Biochemist: Which surface of 6-carboxy-5,6,7,8-tetrahydropterin synthase are we covering with this 63-residue minibinder?

The target sequence is MFQVCVRAHFDAAHFIRDYDGDCSNLHGHRWDVEVCIAGKQLDHLGMLIDFKEVKQSIRKTLKSLDHGLLNNLTSFGPEGVNPTAENLAQFLFLEFKRDLVLEDKRLAWVKVFESPDTWAIFKED

The starting binder is GPDDSDVVIIDLGDGNKYEISRKFMEEIKDELIKQGEASDDEEVSKYIAKMITDGNLTLRKVN

Folding the sequences together gives this model.
């Protein structure tokens, strides 16, 4: 089993509803994101998937979030969930799964960094 | 298309000017007003400047 990973980032504003602390105030946040694709078979060049194609797809999705207020997305609005690293990891997993052309490969997990030392991972069972 | 992006220029008082999308600026402004953190465009601009100074937001410089 091979895994190949791509790292990207975006900047967005967010706040955490109903939290007793500084995170409830509107603030900017740099979101580092890692995306992992898994598969068993390499192509004739020895590649699982072309990193350039993965990066382009990831960046396209992240561009729609970049320099925006996450809480204004339906998924993170008043009837949705708080834009935490955990919920953002799940959201991005589903977006990348829809947008990537994986064929015989799968999206293994998405990691969202809350800080350089802390992160959340979402994966399907 | 790509020409549908409305961009405004903000002056942060650091000798630089920056681009921000009108949509993003309006989103920030509306939320700051809801939270009672800003009441006019000048206060919004100061808030955005703080986010940039704190390293929490990067905007394109237009010097």
């Amino acid at each position: 089993m091979f895994q190949v990973c791509v790292r990207a980032h975006f900047d967005a504003a967010h706040f955490i509803r109903d939290y007793d602390g500084d995170c409830s105030n509107l603030h900017g946040h740099r979101w580092d994101v890692e995306v992992c694709i898994a598969g068993k078979q390499l192509d004739h060049l020895g590649m699982l998937i072309d990193f350039k194609e993965v990066k382009q797809s990831i960046r396209k999705t992240l561009k729609s979030l970049d320099h925006g207020l996450l809480n204004n997305l339906t998924s993170f609005g008043p009837e949705g969930v708080n834009p935490t690293a955990e919920n953002l990891a799940q959201f991005l997993f589903l977006e990348f799964k829809r947008d990537l052309v994986l064929e015989d490969k799968r999206l293994a997990w998405v990691k969202v960094f809350e800080s350089p030392d802390t992160w959340a991972i979402f994966k399907e069972d | 298309g790509p020409d549908d992006s409305d961009v405004v220029i903000i002056d942060l008082g650091d000798g630089n000017k920056y681009e921000i999308s009108r949509k993003f600026m309006e989103e920030i402004k509306d939320e700051l007003i809801k939270q009672g953190e800003a009441s006019d465009d000048e206060e919004v601009s100061k808030y955005i400047a703080k986010m940039i100074t704190d390293g929490n937001l990067t905007l394109r410089k237009v010097n």

Structural biologist: A patch of strands and neighbouring loops, with a bit of helix at its edge. Every structure and binding outcome here is computed, and none is measured. Each step makes substitutions in the reference, meaning the best binder so far.

Biochemist: Is it correct to say that Y47→W with L57→S outperforms the starting binder?

Structural biologist: No, it is predicted to underperform. The pair enlarges an aromatic in helix 2 and makes a hydrophobic loop residue polar. Neither this variant nor the start can be placed reliably on the target, so contacts offer no explanation.

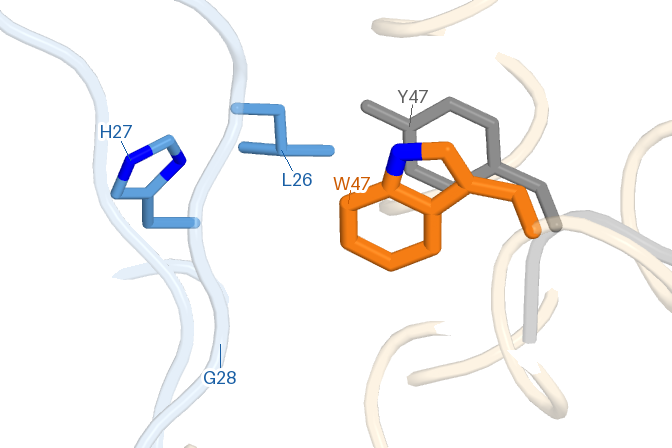
Y47→W near target L26, H27 and G28, with the old side chain gray, the new one orange and target residues blue. Dashes in these pictures mark polar contacts in a single prediction; only those that persist from model to model count as bonds in the text.

Biochemist: What does Q35→R do to complex formation?

Structural biologist: It is predicted to leave it about the same. This variant does settle into a definite position, where the helix 1 arginine lies against target F15 and hydrogen-bonds to the backbone of target S24. That brings no clear advantage, so the start remains the reference.

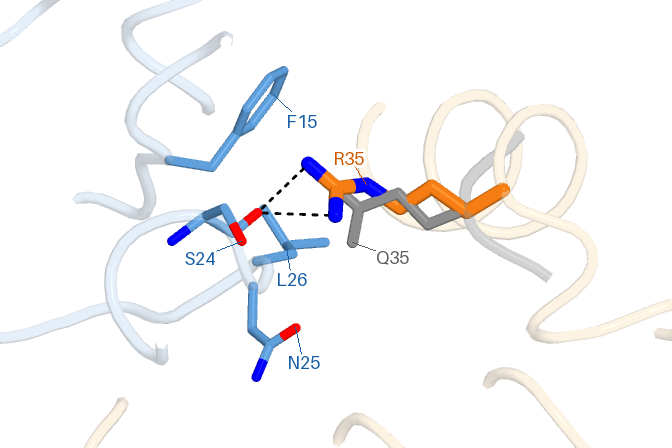
Q35→R with target F15, S24, N25 and L26.

Biochemist: Any binding penalty from Q35→A?

Structural biologist: Yes, a predicted penalty. Alanine removes glutamine's reach and polar amide, but without a dependable pose I can't name a lost contact.

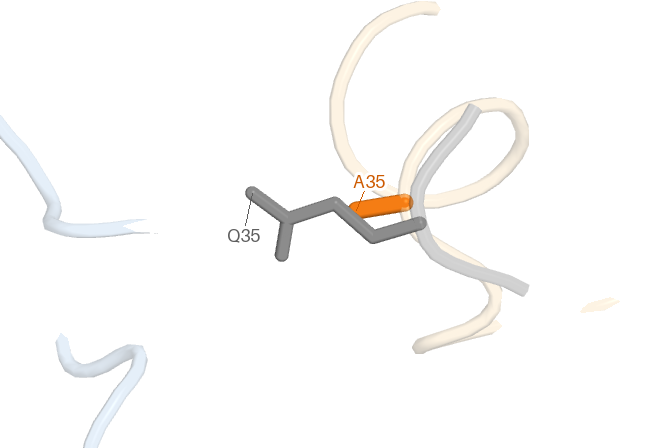
Q35→A, with the old binder laid onto the new pose and no target residue close enough to draw.

Biochemist: What happens to binding with I28→V?

Structural biologist: It is expected to go down. Valine trims one carbon from a hydrophobic side chain in helix 1. The binder's placement is unresolved, and so is the cause.

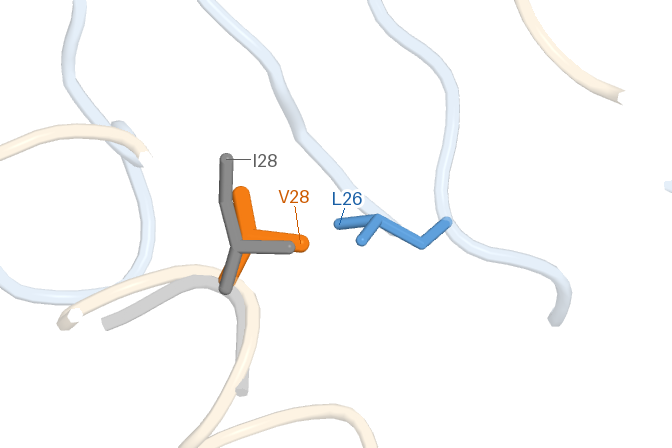
I28→V beside target L26.

Biochemist: Does E27→Y with L32→R make a tighter or a looser binder?

Structural biologist: Looser, by prediction. Helix 1 trades an acid for an aromatic and a leucine for a positive charge, with no trustworthy interface to show which matters.

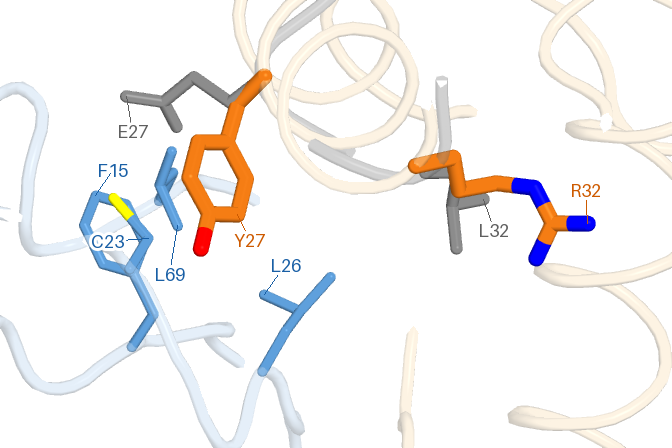
E27→Y and L32→R near target F15, C23, L26 and L69, with the old binder laid onto the new pose.

Biochemist: Will T58→R let the binder engage more strongly?

Structural biologist: No, about as strongly in the model. A long, charged side chain at this loop position leaves the docking uncertain, and the threonine stays.

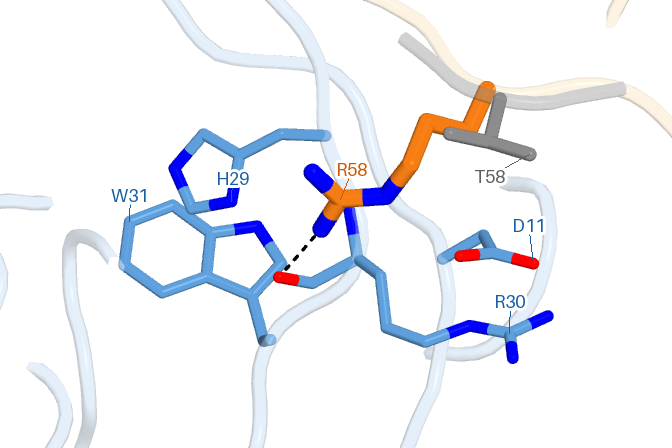
T58→R near target D11, H29, R30 and W31, with the old binder laid onto the new pose.

Biochemist: Does M51→S with L57→N outperform the reference?

Structural biologist: No, it is computed to underperform. Hydrophobic residues in helix 2 and a loop become polar, and no clear pose emerges. Both polar replacements of binder L57 accompany losses, though neither comes alone.

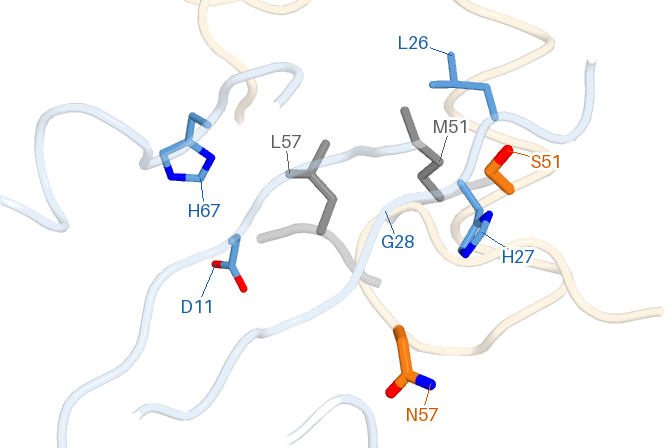
M51→S and L57→N with target D11, L26, H27, G28 and H67.

Biochemist: What is the prediction for complex formation with F24→N and T58→S?

Structural biologist: It is predicted to be disfavoured. Helix 1 loses an aromatic ring and the loop loses a methyl group. The ring is the larger chemical change, but there are no reliable contacts to assign blame.

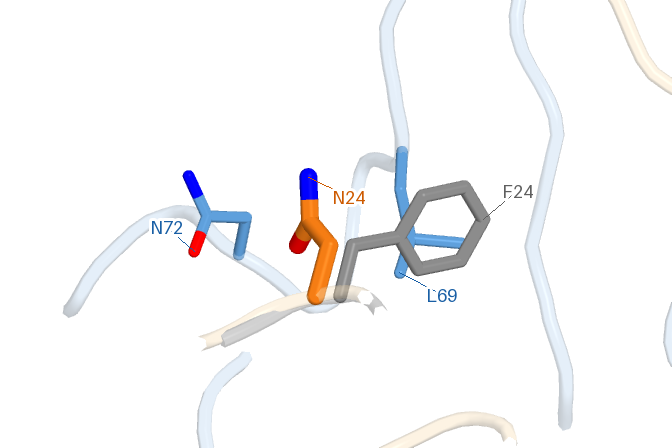
F24→N near target L69 and N72, with the old binder laid onto the new pose.

Biochemist: Any penalty from S21→T with F24→Y?

Structural biologist: None; it's a large predicted bonus, and this becomes the reference. The previously unplaced binder now has a defined seat. Its T21, in strand 2, rests against target H67. Its Y24, in helix 1, nestles against target A12, A13, H67 and G68 and hydrogen-bonds to the A13 backbone. Those small alanines and glycine plausibly leave room for a ring and expose backbone to its hydroxyl, though the two substitutions share the credit.

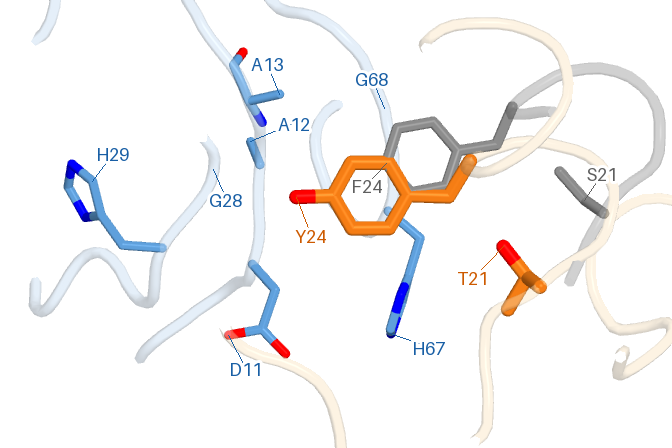
F24→Y and S21→T with target residues including A12, A13, H67 and G68.

Biochemist: What happens to binding with E37→L?

Structural biologist: It is predicted to go up, and the leucine is carried forward. The loop glutamate has no persistent target contact, whereas leucine grazes target C23 and S24. A nonpolar side chain may suit that edge better than a charge, although the contact is light.

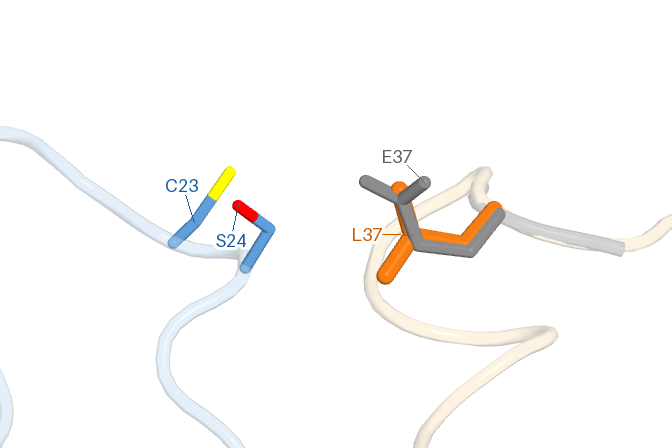
E37→L beside target C23 and S24.

Biochemist: Tighter or looser with D3→Y and S5→E?

Structural biologist: Neither; predicted affinity roughly matches the reference, which stays. Both sit in the binder's opening loop, without lasting target contact before or after.

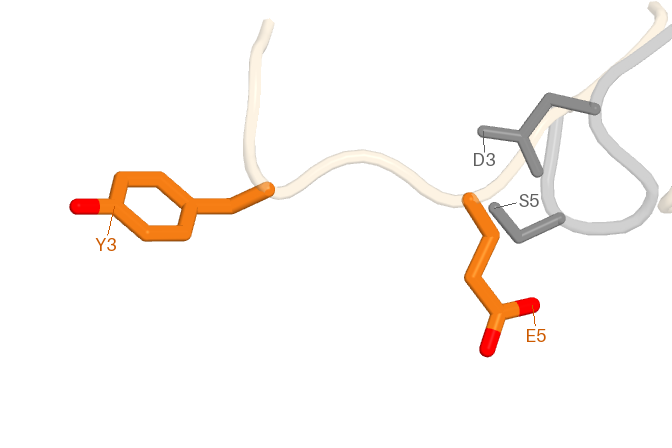
D3→Y and S5→E, with the old binder laid onto the new pose and no target residue close enough to draw.

Biochemist: Will S5→E with T53→K strengthen engagement?

Structural biologist: No, modelled binding is about as strong, so neither is kept. Binder E5 now just brushes target H67, while position 53, in helix 2, makes no stable target contact either way.

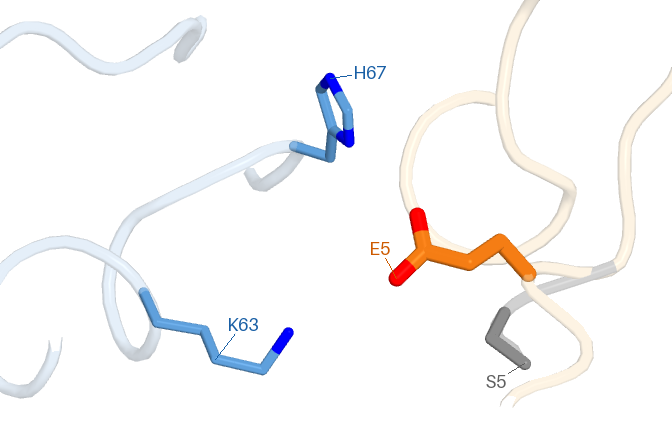
S5→E with target K63 and H67.

Biochemist: Would you say Y24→W with L37→H outperforms the reference?

Structural biologist: No, it is predicted to underperform by a wide margin. The defined pose disappears, along with the tyrosine's hydrogen bond to target A13 and the leucine's light touch on target C23 and S24. Tryptophan may be too bulky, and it lacks the hydroxyl, but the more polar histidine could also contribute.

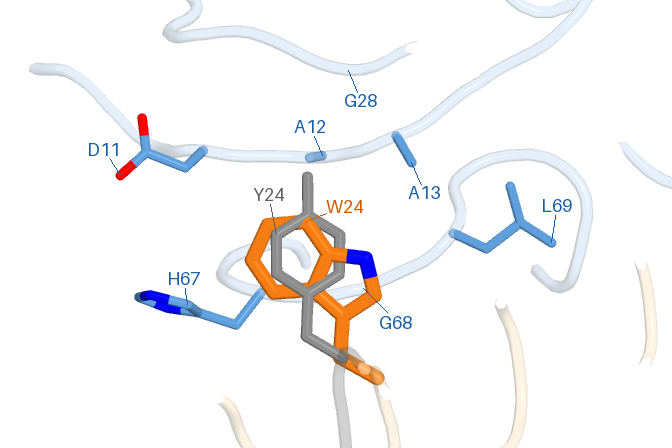
Y24→W with target residues including A12, A13, H67 and G68.

Biochemist: How does complex formation respond to S5→E with V44→A?

Structural biologist: It is predicted to be favoured, and both substitutions join the reference. Neither position holds a target contact before or after. Elsewhere, binder I28 gains contact with target A13 and binder E31 with target L26, while binder E27 loses its packing against target G68. A smaller residue in helix 2 might let helix 1 settle differently. The earlier neutral pairs containing S5→E hint at V44→A, but no variant isolates it.

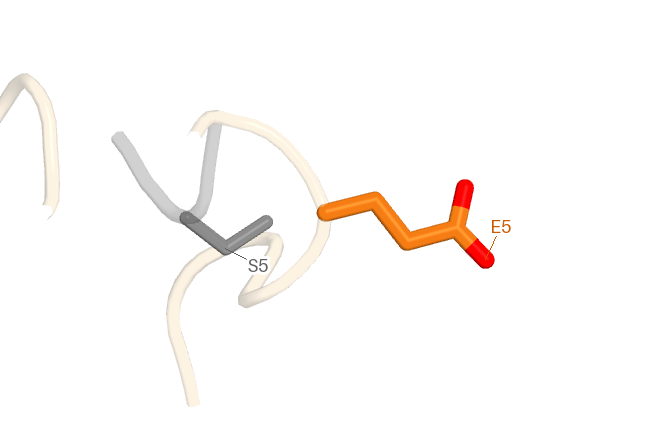
S5→E, with the old binder laid onto the new pose and no target residue close enough to draw.

Biochemist: Any penalty from G1→S with S39→K?

Structural biologist: None predicted, and no bonus either. These loop positions form no consistent target contact in either version, and the reference stands.

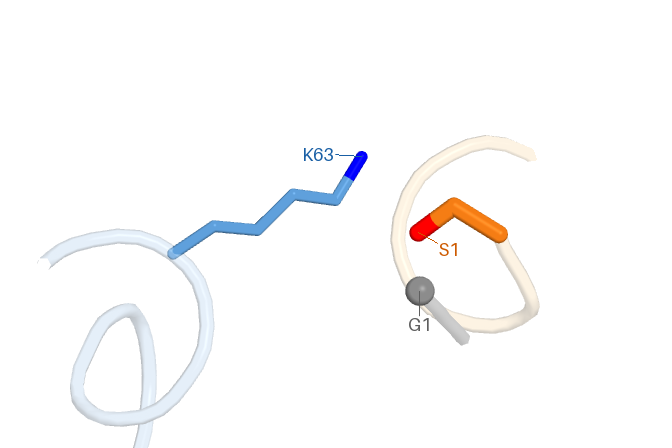
G1→S near target K63.

Biochemist: What happens to binding with K23→S and Y24→S?

Structural biologist: It is expected to fall sharply. In the reference, binder K23 hydrogen-bonds to the backbone of target H67, and binder Y24 fills the space by target A12, A13, H67 and G68. With serines at both helix 1 positions, the binder has no reliable placement, plausibly because they are too short to replace those interactions.

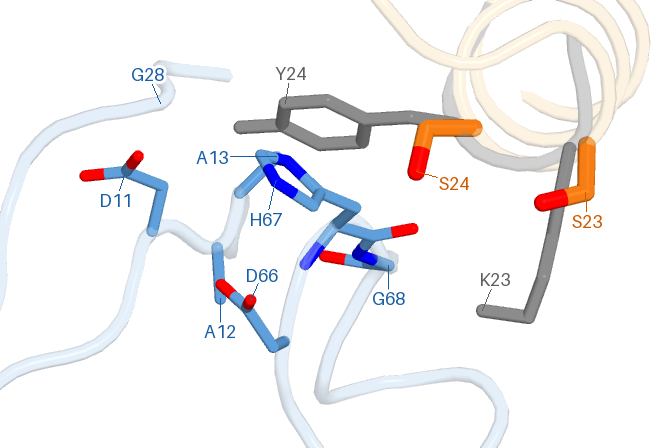
Y24→S and K23→S near target A12, A13, H67 and G68, with the variant laid onto the earlier design's pose.

Biochemist: Is the variant with Y24→F and N56→D tighter or looser?

Structural biologist: Looser, as modelled. Phenylalanine keeps the ring's packing but loses the hydrogen bond to target A13. The loop aspartate keeps the backbone pairing with target G28 and adds packing and a hydrogen bond to target H27, while binder E27 gains contact with target L69. However, binder K23 loses its bond to target H67, and binder I28 and E31 lose contact with target A13 and L26, respectively. I suspect the missing hydroxyl, though the aspartate can't be cleared.

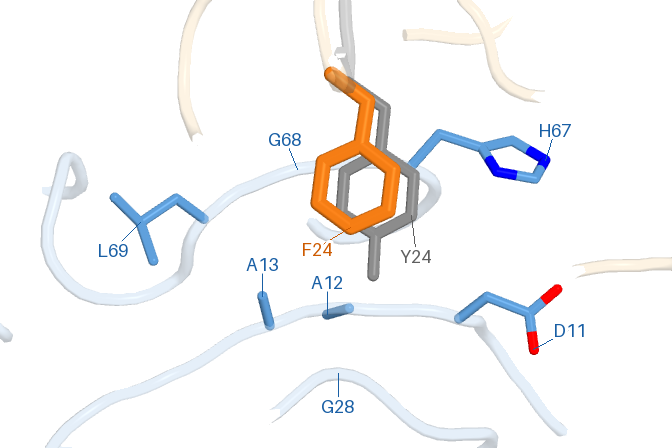
Y24→F with target residues including A12, A13, H67, G68 and L69.

Biochemist: Will G1→D with E31→I let the binder engage more strongly?

Structural biologist: No, far less strongly by prediction. Loop position 1 has no steady target partner either way. In helix 1, isoleucine meets target F15, L26 and L69 just as glutamate does, yet the pose shifts. Binder I28 reaches target L26, and binder Q35 hydrogen-bonds to the backbone of target S24 and L26. Meanwhile, binder T21 and K23 lose their packing and hydrogen bond to target H67, and binder Y24 leaves target A12. The branched side chain may fit less well than flexible glutamate and displace the helix, though it isn't tested alone.

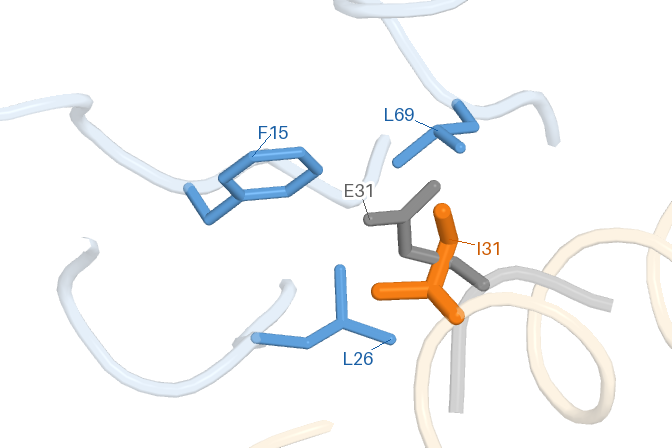
E31→I with target F15, L26 and L69.

Biochemist: Which design is best overall?

Structural biologist: The one carrying S5→E, S21→T, F24→Y, E37→L and V44→A. It is predicted to bind far better than the start, with a confidently modelled interface.

Its sequence is GPDDEDVVIIDLGDGNKYEITRKYMEEIKDELIKQGLASDDEEASKYIAKMITDGNLTLRKVN

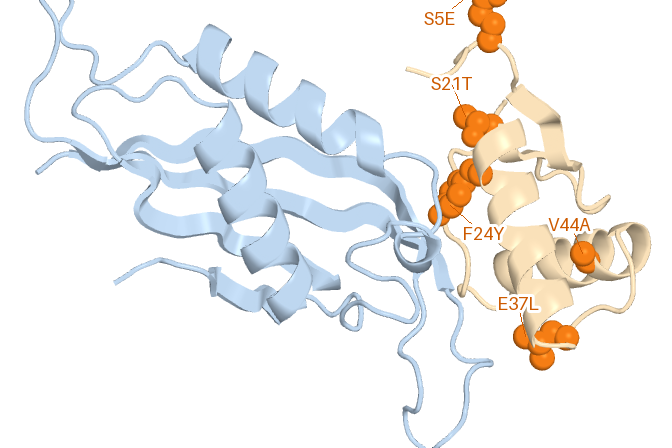
The whole final complex, with the target pale blue, the binder pale orange and side chains that differ from the start as orange spheres.

Biochemist: So what does this target want from a binder?

Structural biologist: The predictions favour tyrosine at binder position 24, with its ring against target A12, A13, H67 and G68 and a hydrogen bond to the A13 backbone. Beside it, the binder's compact T21 and long, hydrogen-donating K23 hold target H67. Binder E27 hydrogen-bonds to target N72 and the L69 backbone, while flexible binder E31 lies across target F15, L26 and L69.

Nonpolar side chains extend the interface: binder I28 on target A13, binder L32 and M51 on target L26, and binder L37 on target S24. The binder's loop from N56 to T58 pairs backbone to backbone with target G28, with its L57 against that glycine and its T58 against target H29.

The predictions argue against replacing the binder's Y24, shortening its I28, or putting alanine at 35 or isoleucine at 31, and they prefer leucine to glutamate at 37. The lessons at 24 and 31 rest on paired substitutions, but both suggest that new contacts elsewhere may not repay a loosened grip around target A13 and H67.